The target is a universal stress protein from Oceanospirillaceae, or possibly one domain of it.

Target sequence: MLPTTNHILYASDLGKGSRPAFHRAVAEAIKHDAQITYLHVMEPMNSTSEAMVESYLSQDSMASLRQRGVEGVKVKVENRIKAFIDEELDGVELPKGEPLKQVRTGRPHEVILETAKELNVDMIVMGTRTHSSFGQLLLGSTAQKVLHHSKAPVMVVPL

Starting minibinder: ELFIERDGFELEIIIEEDDDNGKIIVILRLYDDDGDDPELEVIKEAKDLKEAKDDFKKALKIVDKAIKKKNKKKRKKQ

Predicted starting complex, target first:
Amino acid sequence: MLPTTNHILYASDLGKGSRPAFHRAVAEAIKHDAQITYLHVMEPMNSTSEAMVESYLSQDSMASLRQRGVEGVKVKVENRIKAFIDEELDGVELPKGEPLKQVRTGRPHEVILETAKELNVDMIVMGTRTHSSFGQLLLGSTAQKVLHHSKAPVMVVPL
Amino acid sequence: ELFIERDGFELEIIIEEDDDNGKIIVILRLYDDDGDDPELEVIKEAKDLKEAKDDFKKALKIVDKAIKKKNKKKRKKQ
């Protein structure tokens, strides 16, 4: 029996210009009559980088950050994902309804793989950025690790 | 990743190390309060933390300049 695609995991870093990867996931969902889960992974900043960033922030910005906390940021991210989905799917009807939304914390590749396993997804869709000034497409470390360890097909869309 | 309020905007700050080559990626994304897409995105690649610090400082200046421009436009519209 040929494999079927019933559930697609779309993993996004919420970056500017991420729309082509999302649109590709939507196209695959329509083609396969599949469900989409939209996943964003919030990666905690290590203490060295956090200290560096904090040295350039005002006391007001630091107070705002402390007051909001991780859960407050998660809610803001969830709201942005919903707004993004509503805008991008205006006039588009998905076969299995609106994408499910997940905002998780951890190392991106680990959480993507864990979520794919938990949800038993048939395909992972993600974008990747170039790191070269010449526009050479290089897989980022997250994409490379997902490709290396994934049991499901992975579609990497150049951004 | 960090989200902070800065002069009426939301600023997302990401500092991540590329596990394969040890390079550090500095990303700043500027959002309007009710926007679903970044108004501005600055991405810089650094070979080490010292360079990343300089890159962050430069990126923050770019963001601050954009904030000033957008706030000036908002005042004219009012």

Every structure here is computed, and every effect comes from comparing predicted interfaces rather than from measurement.

## Variant 1: E5Y/I14T/I25M

Made in three strands of the binder, E5Y/I14T/I25M is predicted to be harmful. Neither this variant nor the starting design docks reliably, so contacts offer no explanation. The starting design remains the template, the best design so far.

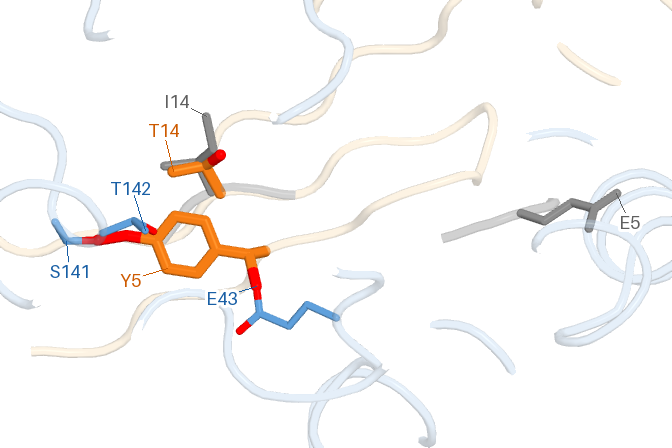
E5Y and I14T, overlaid near target Glu43, Ser141 and Thr142, with old side chains gray, new ones orange and target residues blue. The close-ups each come from a single predicted structure, whose polar contacts are dashed; a bond that most other predictions lack is treated as absent in the text.

## Variant 2: F56Y

With F56Y, the design is predicted to bind more weakly. The change adds a hydroxyl to a ring on the binder's helix, but the binding mode stays uncertain and the template is unchanged.

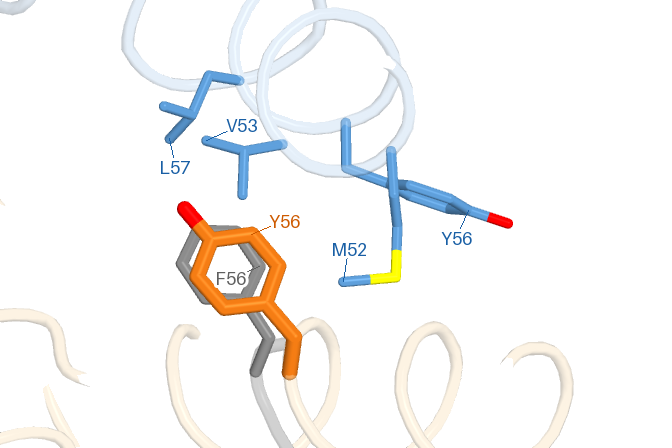
F56Y with target Met52, Val53, Tyr56 and Leu57.

## Variant 3: E10R

E10R is predicted to be harmful. Reversing this charge in the second strand yields no dependable pose, and Glu10 stays.

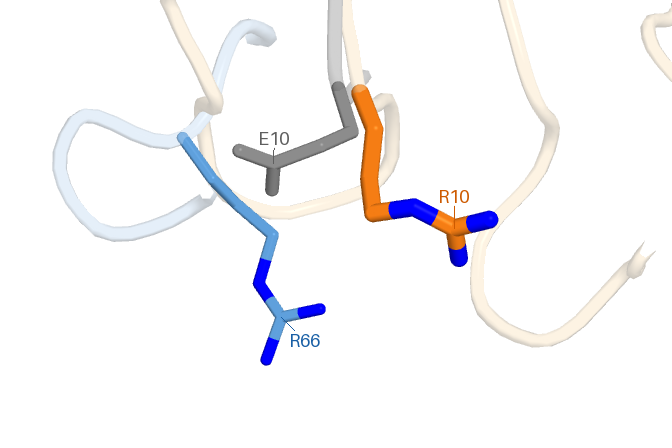
E10R, overlaid near target Arg66.

## Variant 4: E41D/F56L/K57R

Weaker binding is predicted for E41D/F56L/K57R. A strand acid shortens, while the helix loses a ring and exchanges one base for another. Docking remains unresolved, and none is kept.

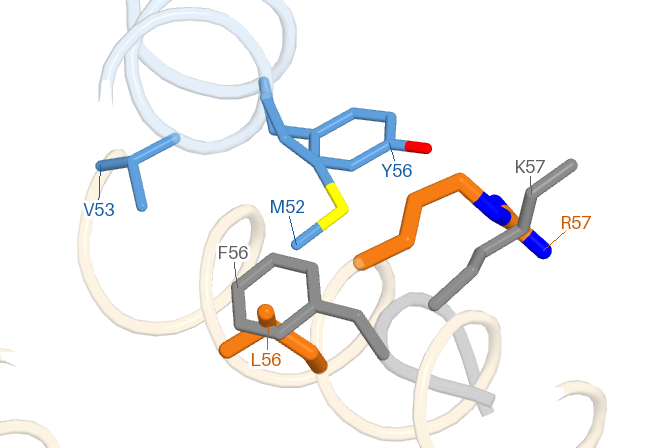
F56L and K57R with target Met52, Val53 and Tyr56.

## Variant 5: R29M/P38F/K53M

The combination R29M/P38F/K53M is predicted to be harmful. Adding hydrophobic side chains to a strand, a loop and the helix does not settle the binder on the target, and the template stands.

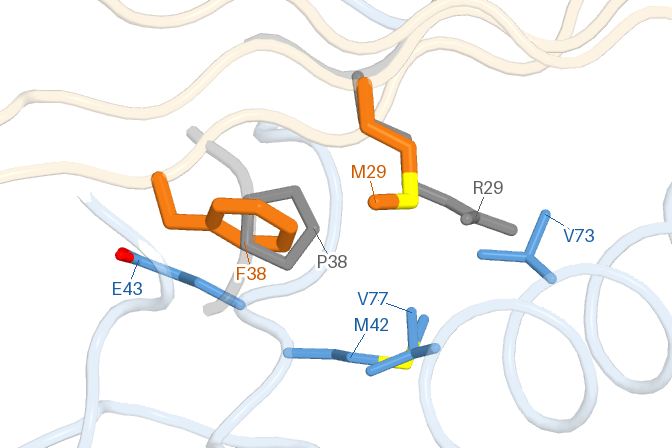
R29M and P38F, overlaid near target Met42, Glu43, Val73 and Val77.

## Variant 6: E1H

E1H is predicted to be harmless, though no improvement. Histidine removes an acid from the binder's N-terminus without establishing a pose, and is not adopted.

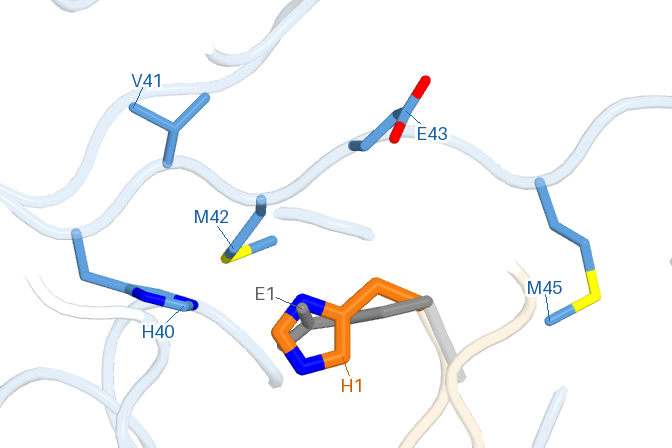
E1H with target His40, Met42, Glu43 and Met45.

## Variant 7: E45Q/K53E/K57D

The E45Q/K53E/K57D variant is predicted to bind more weakly. The fourth strand loses a charge and two helix lysines become acids, with no trustworthy contacts to interpret. It is set aside.

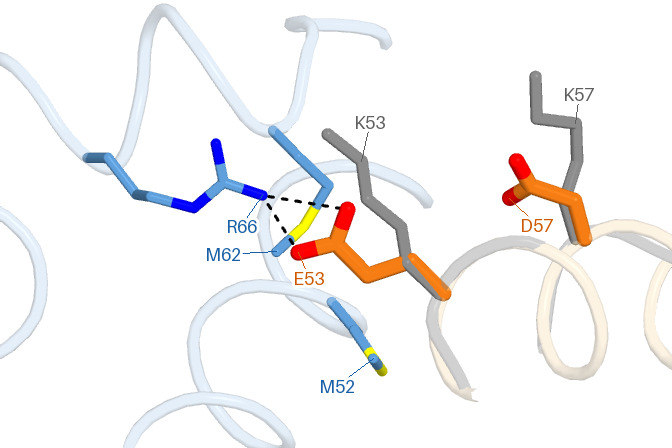
K53E and K57D, overlaid near target Met52, Met62 and Arg66.

## Variant 8: E1Q/D20Q/A52P

E1Q/D20Q/A52P is predicted to be helpful, and a well-defined pose appears. Binder Gln1 rests against target Met42 and hydrogen-bonds to the backbone of Glu43 through both its main chain and its side chain. In a binder loop, Gln20 lies against target Gln144 and hydrogen-bonds to it, while Pro52 in the helix only grazes target Met52.

Unlike the acids they replace, the glutamines can donate side-chain hydrogen bonds, which may help, although no change is isolated. This variant becomes the template.

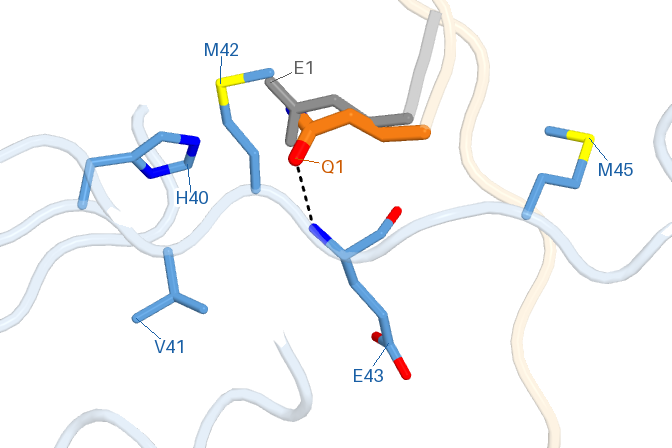
E1Q with target His40, Val41, Met42, Glu43 and Met45.

## Variant 9: I4T

Tighter binding is predicted for I4T. In the binder's first strand, Ile4 sits against target Leu57 and Leu65. Thr4 gives up Leu57 but keeps Leu65, touches Ser61 and hydrogen-bonds to its backbone. Nearby, the backbone of binder Glu5 gains a hydrogen bond to target Ser64, and farther off binder Lys53 meets target Met52.

Threonine retains isoleucine's β-branching while adding a hydroxyl, which seems to suit this partly polar helix surface. Thr4 joins the template.

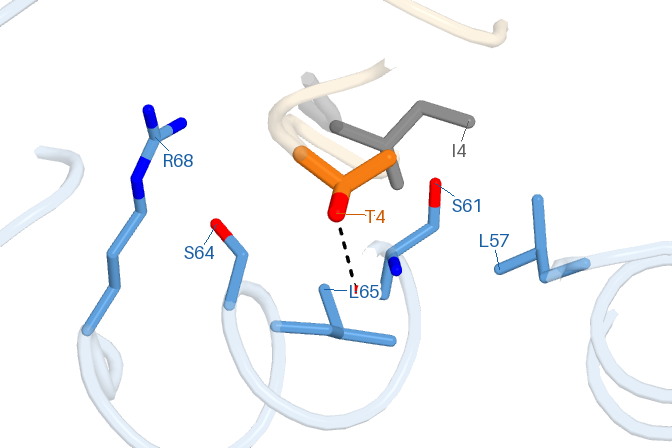
I4T with target Leu57, Ser61, Ser64, Leu65 and Arg68.

## Variant 10: Q1E/R6L/D18I

Q1E/R6L/D18I is predicted to be very harmful, and the pose dissolves. In the template, binder Arg6 only brushes the target around Tyr56 and Ser61, and Asp18 has no consistent partner. Glutamate at position 1 cannot donate glutamine's hydrogen bond and brings a like charge toward target Glu43. That makes it a plausible but unproven cause. All three are discarded.

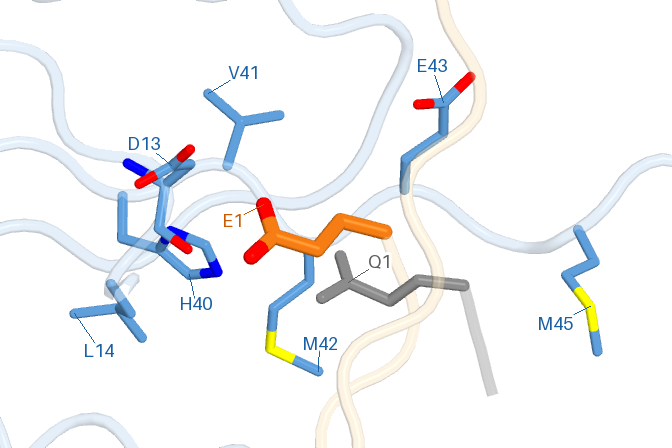
Q1E with target Asp13, Leu14, Met42, Glu43 and Met45.

## Variant 11: T4N

With T4N, the design is predicted to bind far more weakly. Thr4's contacts with target Ser61 and Leu65 give way to uncertain docking. Asparagine can also form hydrogen bonds, so polarity alone appears insufficient. It lacks the methyl group and strand-favoring β-branch shared by threonine and isoleucine. Thr4 stays.

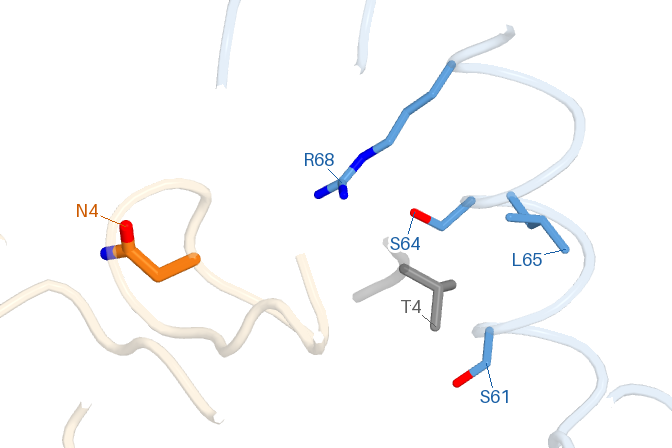
T4N, overlaid on the template's pose with target Ser61, Ser64, Leu65 and Arg68.

## Variant 12: E5L/R6Q/K57Q

Much weaker binding is predicted for E5L/R6Q/K57Q, which has no reliable pose. In the template, binder Glu5 hydrogen-bonds to target Ser61 and Ser64, Arg6 makes glancing contacts, and Lys57 leans on target Tyr56. Glu5 uses its backbone, which leucine could also do, so the contacts do not fully explain the loss. The template is retained.

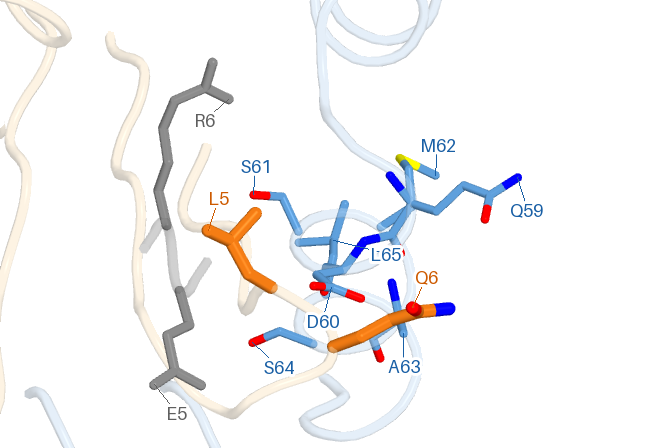
E5L and R6Q, overlaid on the template's pose beside target Gln59 through Leu65.

## Variant 13: I13E

On its own, I13E is predicted to be very harmful. Ile13, in the binder's second strand, presses against target Val53, whereas the glutamate variant has no settled position. A carboxylate is probably costly to bury against this nonpolar surface, and Ile13 is kept.

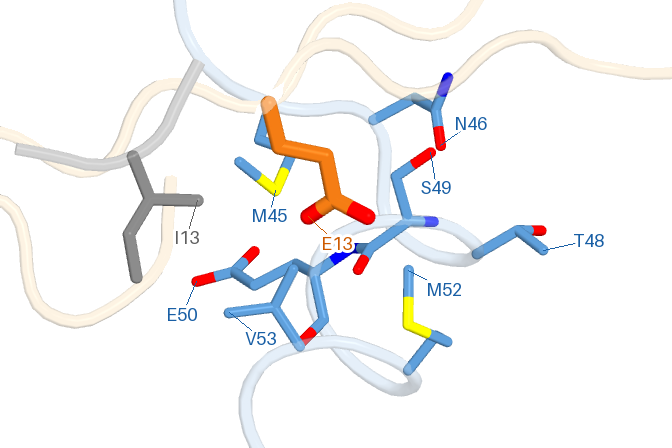
I13E, overlaid on the template's pose with target Met45, Ser49, Glu50, Met52 and Val53.

## Variant 14: F3L/D32E/K53E

The F3L/D32E/K53E variant is predicted to bind more tightly. Binder Phe3 contacts target Val73 and Val77. The smaller Leu3 keeps Val73, trades Val77 for Lys76 and forms a backbone hydrogen bond to Arg68. Neighboring binder Glu5 now meets Ser64 and makes a salt bridge with Arg68, perhaps because the strand seats differently.

On the binder's helix, Glu53 preserves lysine's packing against target Met52 and Tyr56 and adds a hydrogen bond to the tyrosine. Position 32 has no lasting contact with either acid. K53E also occurs in variant 7, on an undocked template with different companions, so its own contribution is unknown. All three changes enter the template.

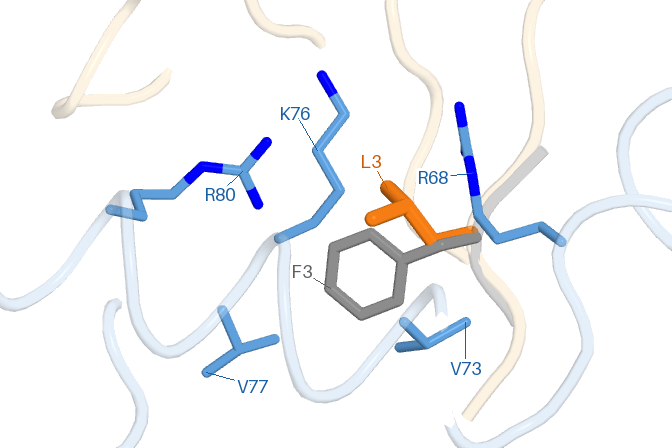
F3L with target Arg68, Val73, Lys76, Val77 and Arg80.

## Variant 15: L2F/E10M/E45Q

A large loss of binding is predicted for L2F/E10M/E45Q. Binder Leu2 nestles among target Met45, Glu50, Val53 and Leu65, while Phe2 exchanges Leu65 for Leu57. Met10 cannot reproduce Glu10's salt bridge with target Arg68 and only skims Leu14, Lys76 and Arg80. Gln45 loses a faint contact with target His131.

The binder also shifts. Leu3 leaves Arg68 and Lys76 for Leu14 and Met42, and Gln1 loses Met42. Either the bulkier ring or the missing charge could be responsible, and the template is unchanged.

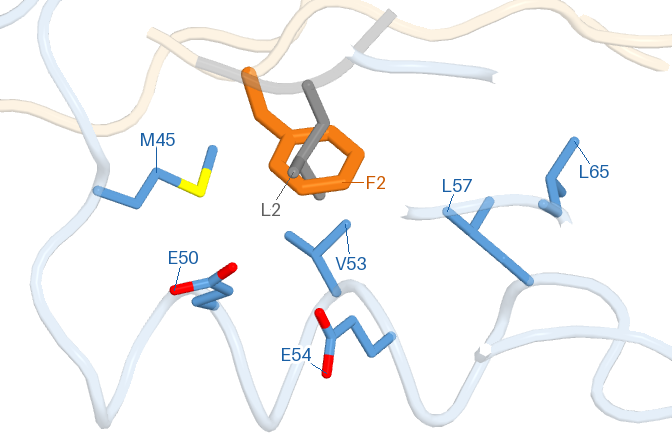
L2F with target Met45, Glu50, Val53, Leu57 and Leu65.

## Variant 16: Y31W

Y31W is predicted to be helpful. In the binder's third strand, Tyr31 lies against target Arg80. Trp31 keeps that contact and also reaches Leu14, suggesting that the broader indole covers this patch better.

In the adjoining binder loop, Asp37 gains a salt bridge with target Lys16, and Asp36 moves from Phe84 to Glu87, close to the like charge of Glu88. Binder Glu5 loses its Arg68 salt bridge and its packing on Ser64. Trp31 is carried forward.

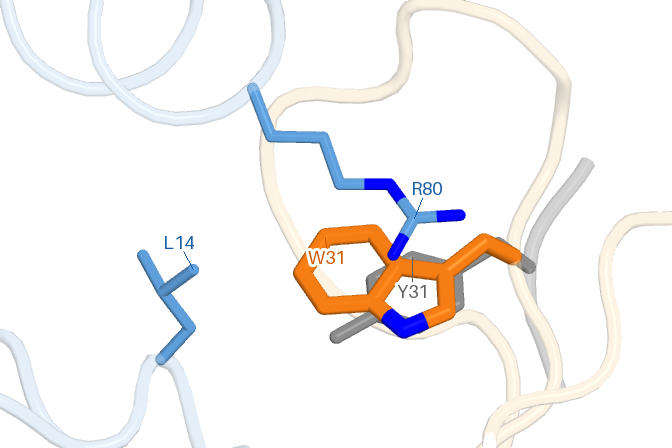
Y31W with target Leu14 and Arg80.

## What the predictions favor

The best design is variant 16, which carries E1Q/F3L/I4T/D20Q/Y31W/D32E/A52P/K53E. It has a confidently modelled interface and is predicted to bind far more tightly than the starting design.

Final minibinder: QLLTERDGFELEIIIEEDDQNGKIIVILRLWEDDGDDPELEVIKEAKDLKEPEDDFKKALKIVDKAIKKKNKKKRKKQ

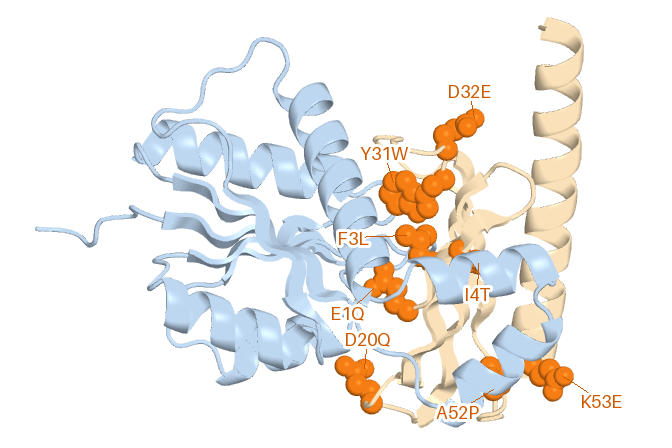
The final complex, with the target pale blue, the binder pale orange and side chains that differ from the start as orange spheres.

The predictions favor a binder whose first strand combines hydrogen bonds with compact packing. Gln1 meets the backbone of target Glu43, Leu2 and Leu3 cover patches around Val53 and Val73, and Thr4 and Glu5 bond to the helix bearing Ser61. Single changes give the firmest guidance: a small, branched hydroxyl side chain at position 4, a hydrophobe at 13 against target Val53, and a large aromatic at 31 across Leu14 and Arg80.

Other preferences rest on modelled contacts and grouped changes. Binder Glu10 pairs with target Arg68 and Lys76, Asp36 and Asp37 with Arg19, and Asp19 with Lys145. Arg29 pairs with target Asp13, and Gln20 offers an amide to Gln144. On the binder's helix, Pro52, Glu53, Phe56 and Lys57 together cover target Met52, Val53 and Tyr56.

The clearest things to avoid are asparagine at binder position 4 and an acid at 13. More tentatively, the predictions disfavor an acid at 1, extra bulk at 2 and loss of the negative charge at 10.